# Tuning a minibinder against a MarR family regulator

The target is a MarR family transcriptional regulator from Actinomycetes, a member of a widespread group of bacterial DNA-binding proteins. The site of interest spans a pair of strands, the loop between them, and neighboring helices and loops.

Target sequence: MSGTPGDDARPAWRVHDLSASDPDGELSGSADLDGATEREIDELMAALVALREAETELSDASRRYMDLGTTDMRALHFLIAAAHKGEIATPGALGQHLGISSGSTTKLLDRLVRAGHVSRAPHPEDRRAVTILVTPSTRSAAMESIGRQHAGRVRAAVRLTSAERHVATRFLQDMAQEISPAGQDWAGRPRPTSGPQDAEGDADAR

Starting minibinder, 63 residues: PRPDLANLSDAEKLAIYDEATRRFGPDSPYVKIFRAARDAGDDEDRENAAVALYYQLYDPFFQ

Here is the predicted structure of the unmutated complex.
């Protein structure tokens, strides 16, 4: 049903619509929903898509402003989050988080150091190890983007009633649990076989 | 009133360190990093650690 893109870009069905993505209700168990309920759920799913698109657009704008690749930006967010929690960020922890090899982690860190985004400092517990610190100007630029996104979410939440926030919280938590990789059979399966050389590259990105 | 984190004075960095030491304890990881950098005379690491401590103390997303 999706064969014709064009000026009529919003047809009666979309990929996130229940009738288009789960027509028999097999995946969701929703086969007996009435039309009004189905429309309400479709509107809610469309709103989640719109939120994700807004977040992606803001992240892309921040990345372009800082002249950083996607992996570089993920690295900076990890380092900033670790520091906010008071946790040590080592090259090993960074590489594990990014899903890349130690050699790739070193190259990434060398690039970020050369660009003035991070530094290596002595580890407080292990003199043979290093801690990765984000420079003040880079942290300010990254926090501006994160802070604007967070502040916008808070402003929206403040406009709700207490009861509405409670319902929204339960809904978002329930959805997060339902789609968690830990709860999916396929997420624990080995990846399908692909070209041998490309598979190593993909593993580094994890 | 937020200080200019790209241009913290030495006094501002010390104030951040002192407050972080009081709130998180002298053995918290980033307090230790700041102190080690100060003791080694590493101004860059001291600045980087001071900014990390500032956001740990005062960032509304964590408090």
């Amino acid at each position: 049903m999706s064969g014709t893109p064009g000026d009529d870009a919003r047809p009666a069905w979309r990929v996130h619509d229940l009738s288009a993505s789960d027509p028999d209700g097999e995946l969701s168990g929703s086969a007996d929903l009435d039309g009004a309920t189905e429309r309400e759920i479709d509107e809610l799913m469309a709103a989640l898509v719109a939120l994700r698109e807004a977040e992606t657009e803001l992240s892309d704008a921040s990345r372009r402003y800082m002249d950083l690749g996607t992996t570089d930006m993920r690295a900076l967010h990890f380092l900033i989050a670790a520091a906010h929690k008071g946790e040590i960020a080592t090259p090993g922890a960074l590489g594990q988080h990014l899903g890349i090899s130690s050699g790739s982690t070193t190259k990434l860190l060398d690039r970020l150091v050369r660009a003035g985004h991070v530094s290596r400092a002595p580890h407080p517990e292990d003199r043979r190890a290093v801690t990765i610190l984000v420079t003040p100007s880079t942290r300010s630029a990254a926090m501006e983007s994160i802070g604007r996104q967070h502040a916008g979410r808070v402003r929206a939440a403040v406009r709700l009633t207490s009861a509405e926030r409670h319902v929204a919280t339960r809904f978002l938590q329930d959805m997060a649990q339902e789609i968690s990789p830990a709860g999916q059979d396929w997420a624990g399966r080995p990846r399908p076989t692909s070209g041998p050389q490309d598979a190593e590259g993909d593993a580094d990105a994890r | 009133p937020r200080p200019d984190l790209a241009n913290l004075s030495d006094a501002e960095k010390l104030a951040i360190y002192d407050e972080a030491t009081r709130r998180f304890g002298p053995d918290s990881p980033y307090v230790k990093i700041f102190r080690a950098a100060r003791d080694a005379g590493d101004d860059e690491d001291r600045e980087n650690a001071a900014v990390a401590l500032y956001y740990q103390l005062y960032d509304p997303f964590f408090q």

On the target, the strands carry Ser119 to Pro122 and Thr131 to Val134, with Pro124, Glu125 and Arg127 in the connecting loop. The site also takes in a helix end and loop from Ala82 to Ala89, and a helical stretch from Pro136 to His150.

Every structure and binding outcome here comes from computation, not experiment. Each step compares a variant with the running best, which at first is the starting design.

Step 1. Binder leucine 5 goes to methionine and asparagine 48 to phenylalanine. My read on the prediction: probably a loss in affinity. In the starting design, Leu5 sits in a loop and only grazes target Pro136, while Asn48, on helix 3, hydrogen-bonds to target Ser119 and rests against Leu133. The variant has no reliable modelled pose. A phenyl ring cannot make that hydrogen bond, which may explain the loss, though the methionine could contribute. The starting design stays.

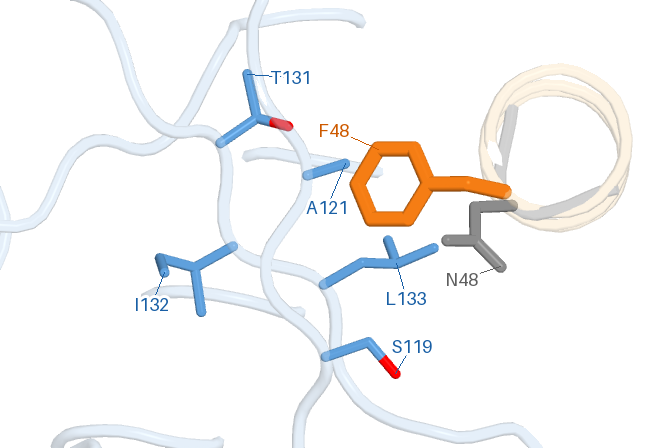
Binder asparagine 48 to phenylalanine near target Ser119, Thr131 and Leu133, with the old binder laid onto the new pose, the old side chain in gray, the new one in orange and target residues in blue. Here and below, any dashes link polar atoms that lie close in one sampled model; the discussion ignores those that don't recur across predictions.

Step 2. Binder proline 29 goes to lysine, alanine 52 to aspartate and phenylalanine 61 to leucine. Predicted engagement of the target wanes sharply. Beforehand, Pro29 on helix 2 lies against target Ile88, Ala52 on helix 3 brushes Ala83 and Arg139, and the loop residue Phe61 meets Met143, Ile146, Gly147 and His150. The variant cannot be placed with confidence. New charges beside largely nonpolar contacts could be costly, but the blame cannot be assigned to any one substitution, and none is kept.

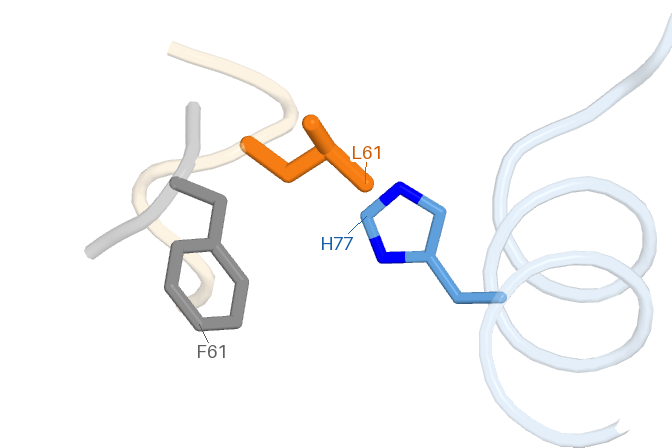
Binder phenylalanine 61 to leucine with target His77, the old binder overlaid on the new pose.

Step 3. Following a change of lysine 32 to arginine, the binder is predicted to bind more weakly. From helix 2, Lys32 leans on target Pro124 and forms a salt bridge with Glu125. Arginine keeps the positive charge, so charge alone seems insufficient. Its broader, flat tip may fit this target loop less well, although the new pose is too uncertain to confirm that. Lysine stays.

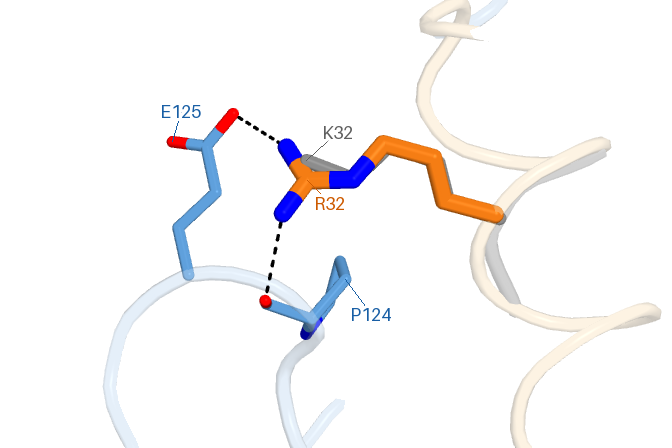
Binder lysine 32 to arginine beside target Pro124 and Glu125.

Step 4. Binder asparagine 48 goes to glutamine, tyrosine 55 to asparagine and phenylalanine 61 to serine. The computed outcome is a strongly destabilized complex. Tyr55 on helix 3 had covered target Arg139 and Met143, next to the patch under Phe61, and both rings give way to small polar groups. Glutamine keeps the amide of Asn48 but adds a carbon, possibly spoiling its alignment with target Ser119. With no dependable pose, these remain guesses about a combined effect, and the variant is dropped.

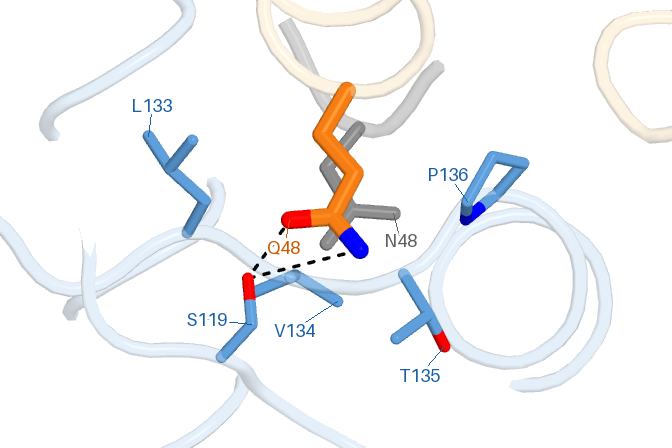
Binder asparagine 48 to glutamine among target Ser119, Leu133, Thr135 and Pro136.

Step 5. Binder aspartate 45 goes to asparagine. Against the running best, this variant is predicted to bind much tighter. Asp45, on helix 3, simply rests against target Ala121. Asn45 keeps that contact, reaches Leu133, and hydrogen-bonds to Ser119 and the backbone of Arg120. The side chains are nearly the same size, but asparagine is neutral and can donate hydrogen bonds, which probably suits this strand better than a carboxylate does. Although binder Val51 loses touch with target Arg139, the variant becomes the running best.

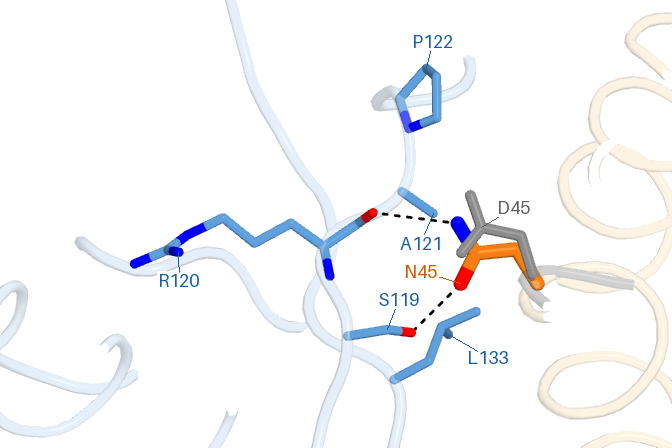
Binder aspartate 45 to asparagine with target Ser119, Arg120, Ala121 and Leu133.

Step 6. Binder alanine 6 goes to glutamate, alanine 36 to methionine and glutamate 47 to arginine. I read the prediction as a probable gain in affinity. Ala36 on helix 2 had no lasting contact, whereas Met36 extends to target Pro122, Pro124 and Arg127. In the binder's opening loop, Glu6 settles against target Pro136 and Ser137, where alanine only skimmed Pro136. Arg47 on helix 3 touches Pro136 as glutamate did. The added packing is a plausible cause, but no substitution is isolated. All three carry forward.

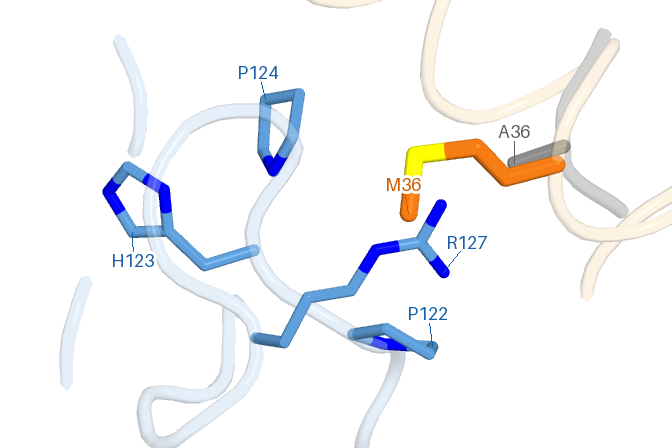
Binder alanine 36 to methionine beside target Pro122, His123, Pro124 and Arg127.

Step 7. With binder tyrosine 30 changed to phenylalanine, modelled engagement of the target stays about the same. Either ring on helix 2 nestles against target Ala83, Gly86, Glu87 and Leu133. Removing the hydroxyl costs a hydrogen bond to the backbone of Glu87, and binder Phe61 also slips off target Gly147. The ring's packing therefore seems to matter more than the hydrogen bond. The running best keeps its tyrosine.

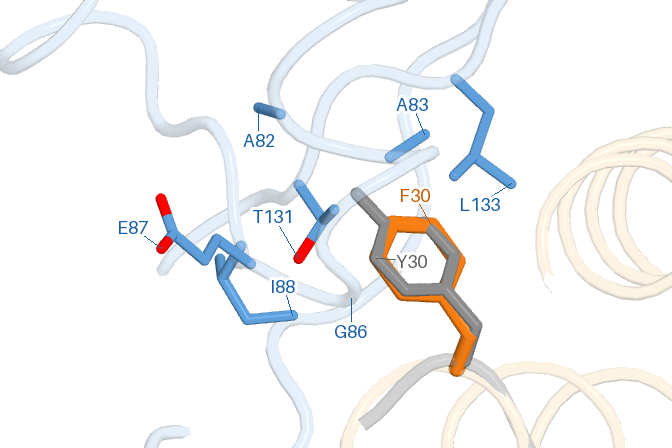
Binder tyrosine 30 to phenylalanine among target Ala83, Gly86, Glu87, Ile88 and Leu133.

Step 8. Following changes of asparagine 48 to isoleucine, valine 51 to leucine and phenylalanine 62 to tyrosine, the binder is expected to bind far more weakly. Ile48 still meets target Leu133 and Thr135 but gives up the hydrogen bond to Ser119. Leu51 on helix 3 touches target Pro136 as valine did. In the tail, Tyr62 retains a backbone hydrogen bond to target His84 and packing with His84 and Met143, but loses Ile80 and Ile146. Elsewhere, binder Glu6 leaves target Pro136 and Ser137, and binder Asn45 leaves Leu133, while binder Gln56 gains contacts with Ala83 and His84. The missing Ser119 bond is one suspect among several. The variant is set aside.

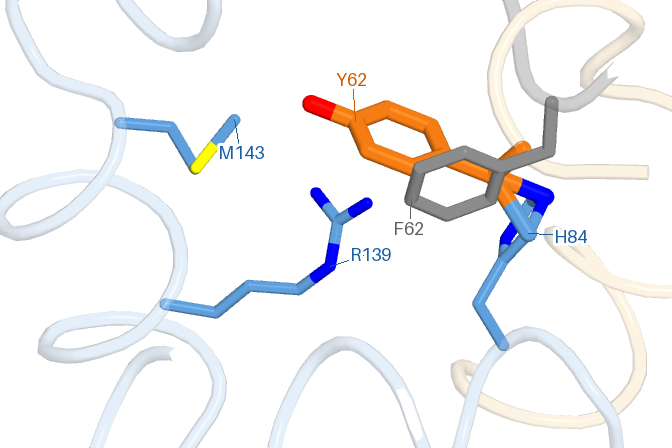
Binder phenylalanine 62 to tyrosine near target His84, Arg139 and Met143, the old binder overlaid on the new pose.

Step 9. Binder leucine 5 goes to tryptophan, proline 29 to glutamine and asparagine 48 to lysine. The predicted result is a much less stable complex. No trustworthy pose emerges, so only the old contacts offer clues. A long, charged lysine may not fit where Asn48 meets target Ser119, Leu133 and Thr135. Losing proline against target Ile88, or adding a bulky ring near Pro136, could also hurt. Nothing carries forward.

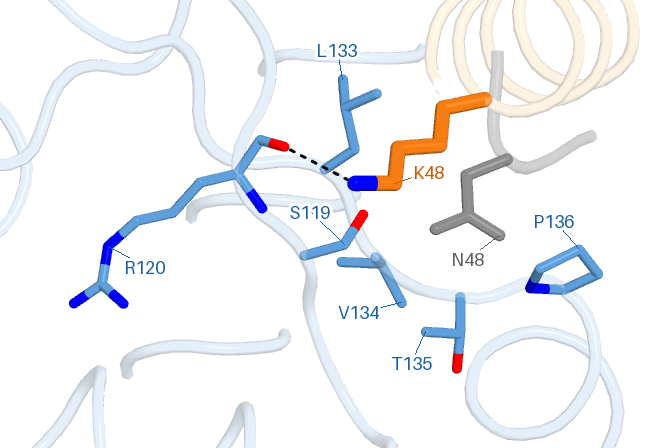
Binder asparagine 48 to lysine with target Ser119, Leu133, Thr135 and Pro136.

Step 10. Binder phenylalanine 62 goes to serine. This variant and the running best are predicted to bind about equally. Phe62 had touched target Ile80, His84, Met143 and Ile146, with a backbone hydrogen bond to His84, while Ser62 makes no persistent contact. Binder Phe61 picks up target Ile146, which may partly compensate, or this end of the tail may simply contribute little. Phe62 stays.

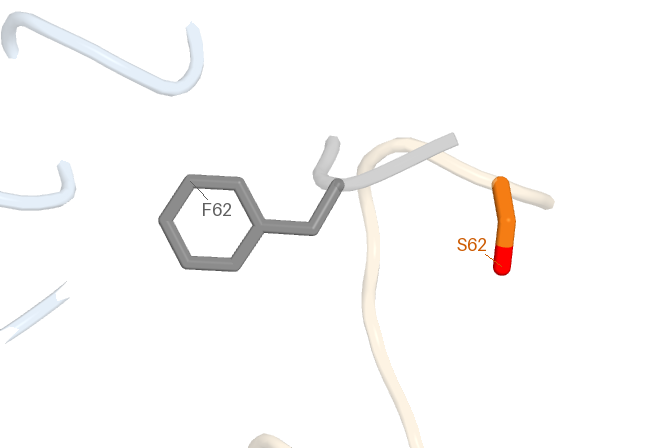
Binder phenylalanine 62 to serine, the old binder overlaid on the new pose, with no target residue near enough to draw.

Step 11. Binder methionine 36 goes to tyrosine, asparagine 45 to tyrosine and alanine 49 to methionine. My read on the computed result: probably a large loss in affinity. The substitutions remove the methionine lying against target Pro122, Pro124 and Arg127, and the amide bonded to Ser119 and Arg120. They also enlarge position 49 on helix 3, where alanine lightly touches target Leu133. Crowding against the strands is plausible, but the pose is unresolved and the effects cannot be separated. The running best stands.

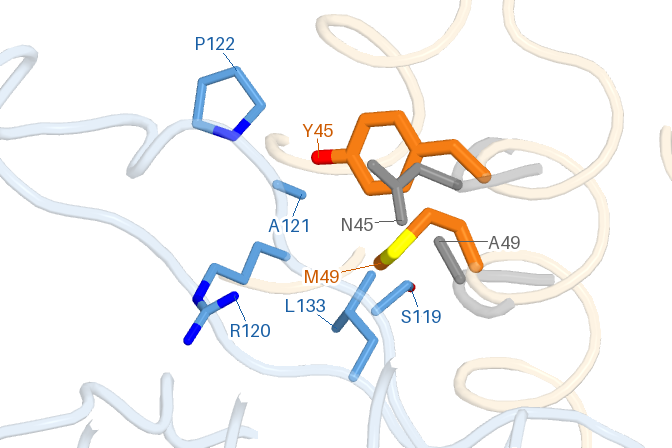
Binder asparagine 45 to tyrosine and alanine 49 to methionine near target Ser119, Arg120, Ala121 and Leu133.

Step 12. With binder glutamate 6 changed to isoleucine, predicted engagement persists essentially unchanged. Both side chains lie against target Pro136 and Ser137. Since an acidic residue and a hydrophobic one fare alike, this loop position does not appear to depend on charge. Glu6 is retained.

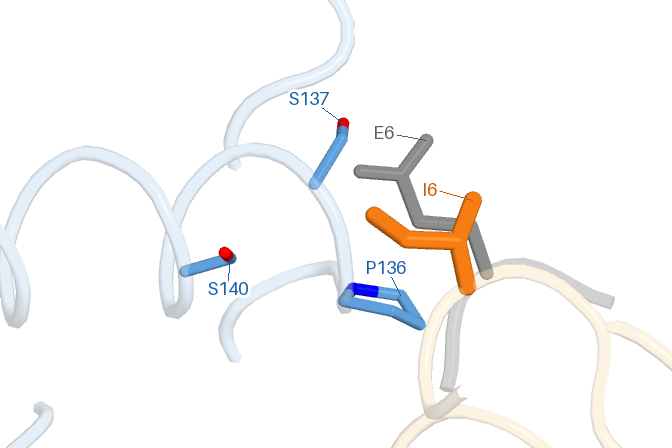
Binder glutamate 6 to isoleucine beside target Pro136, Ser137 and Ser140.

Step 13. Following a change of phenylalanine 61 to aspartate, the binder is predicted to bind about as strongly as before. In the running best, Phe61 touches only target Gly147, so there is probably little to lose. Asp61 finds no regular partner, while binder Gln56 gains a hydrogen bond to the backbone of target Ala83 and contact with His84. The substitution is not kept.

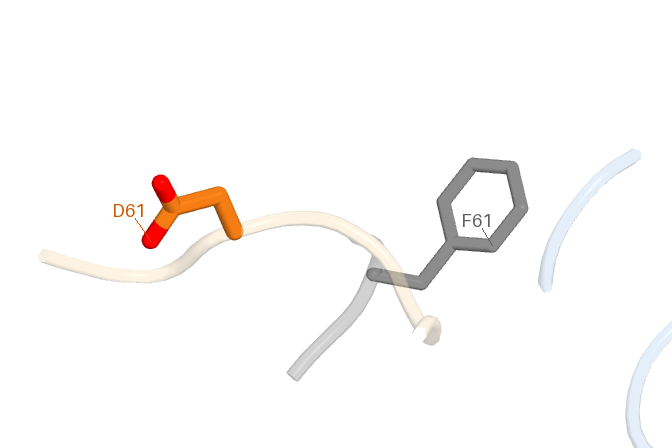
Binder phenylalanine 61 to aspartate, the old binder overlaid on the new pose, with no target residue within drawing range.

Step 14. Binder leucine 5 goes to tyrosine and phenylalanine 61 to leucine. The modelled outcome is a more stable complex. Tyr5 sits against target Pro136, which leucine had only grazed, and aromatic rings often pair well with proline. Leu61 contacts target His150 in place of Gly147. Target Arg139 also regains its contact with binder Val51 and forms a salt bridge with binder Asp59. Either substitution, or these indirect shifts, could account for the gain. Leu61 also appeared in step 2, which suggests that the loss there came from its companions or the different background. This variant becomes the running best.

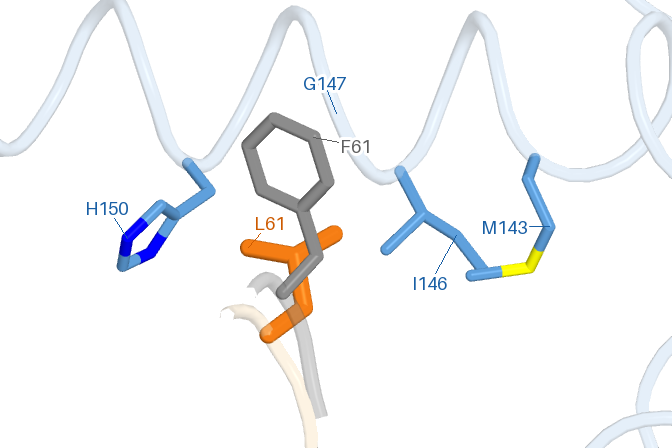
Binder phenylalanine 61 to leucine with target Met143, Ile146, Gly147 and His150.

Step 15. Binder asparagine 45 goes to proline. Set against the running best, the variant is predicted to bind far more weakly. The hydrogen bonds to target Ser119 and the Arg120 backbone vanish, and Pro45 scarcely reaches Ala121 and Leu133. Binder Asn48 and Val51 lose target Thr135 and Arg139, respectively. New hydrogen bonds from binder Glu6, Lys32 and Gln56 evidently do not compensate. Proline has no hydrogen-bond donor and may also disturb helix 3, so both effects could contribute. Asn45 stays.

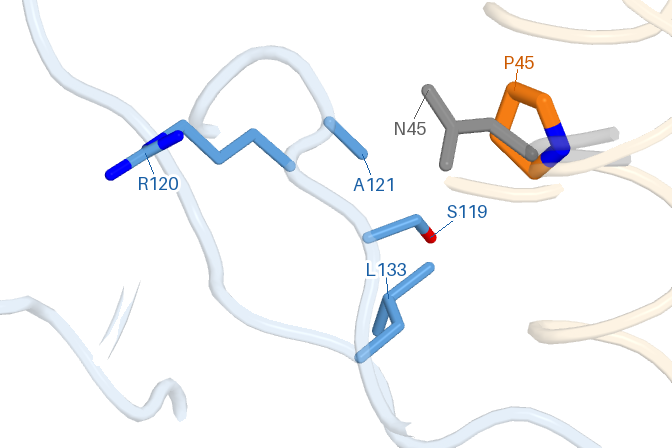
Binder asparagine 45 to proline with target Ser119, Arg120, Ala121 and Leu133.

The best design overall is the one from step 14, with a confidently modelled interface and much stronger predicted binding than the start. It carries Asn45 from step 5, Glu6, Met36 and Arg47 from step 6, and Tyr5 and Leu61 from step 14.

Final sequence: PRPDYENLSDAEKLAIYDEATRRFGPDSPYVKIFRMARDAGDDENRRNAAVALYYQLYDPLFQ

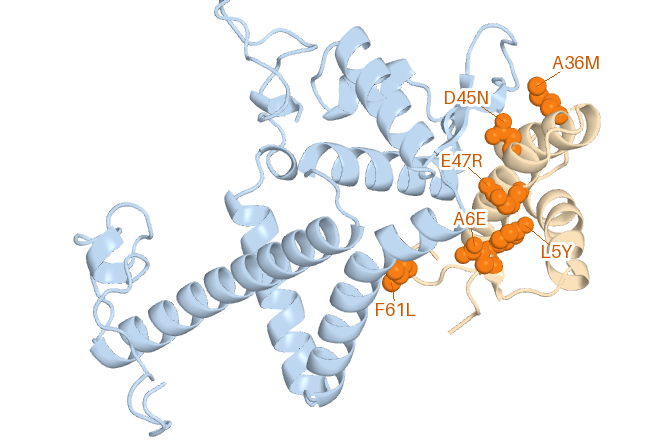
The whole final complex, with the target in pale blue, the binder in pale orange and the side chains that differ from the start as orange spheres.

What does this target want from a binder? The predictions most clearly favor a compact, neutral amide at binder position 45, hydrogen-bonding to target Ser119 and the Arg120 backbone. Aspartate and proline both fare far worse there. Asparagine also looks preferable at position 48, though its replacements were only tested alongside other substitutions.

Around that polar center, the predictions favor lysine over arginine at binder position 32, facing target Glu125, and accept either tyrosine or phenylalanine at 30. The best model also sets binder Pro29 against target Ile88, Ile33 and Met36 against Pro124, Tyr5 and Val51 against Pro136, and Tyr55 and Asp59 against Arg139, although none of these was tested alone. Binder positions 6, 61 and 62 tolerate quite different side chains. The combinations to avoid, going by the predictions, are those that replace Pro29 with a long polar residue or trade the asparagines facing target Ser119 for bulky, nonpolar or charged ones.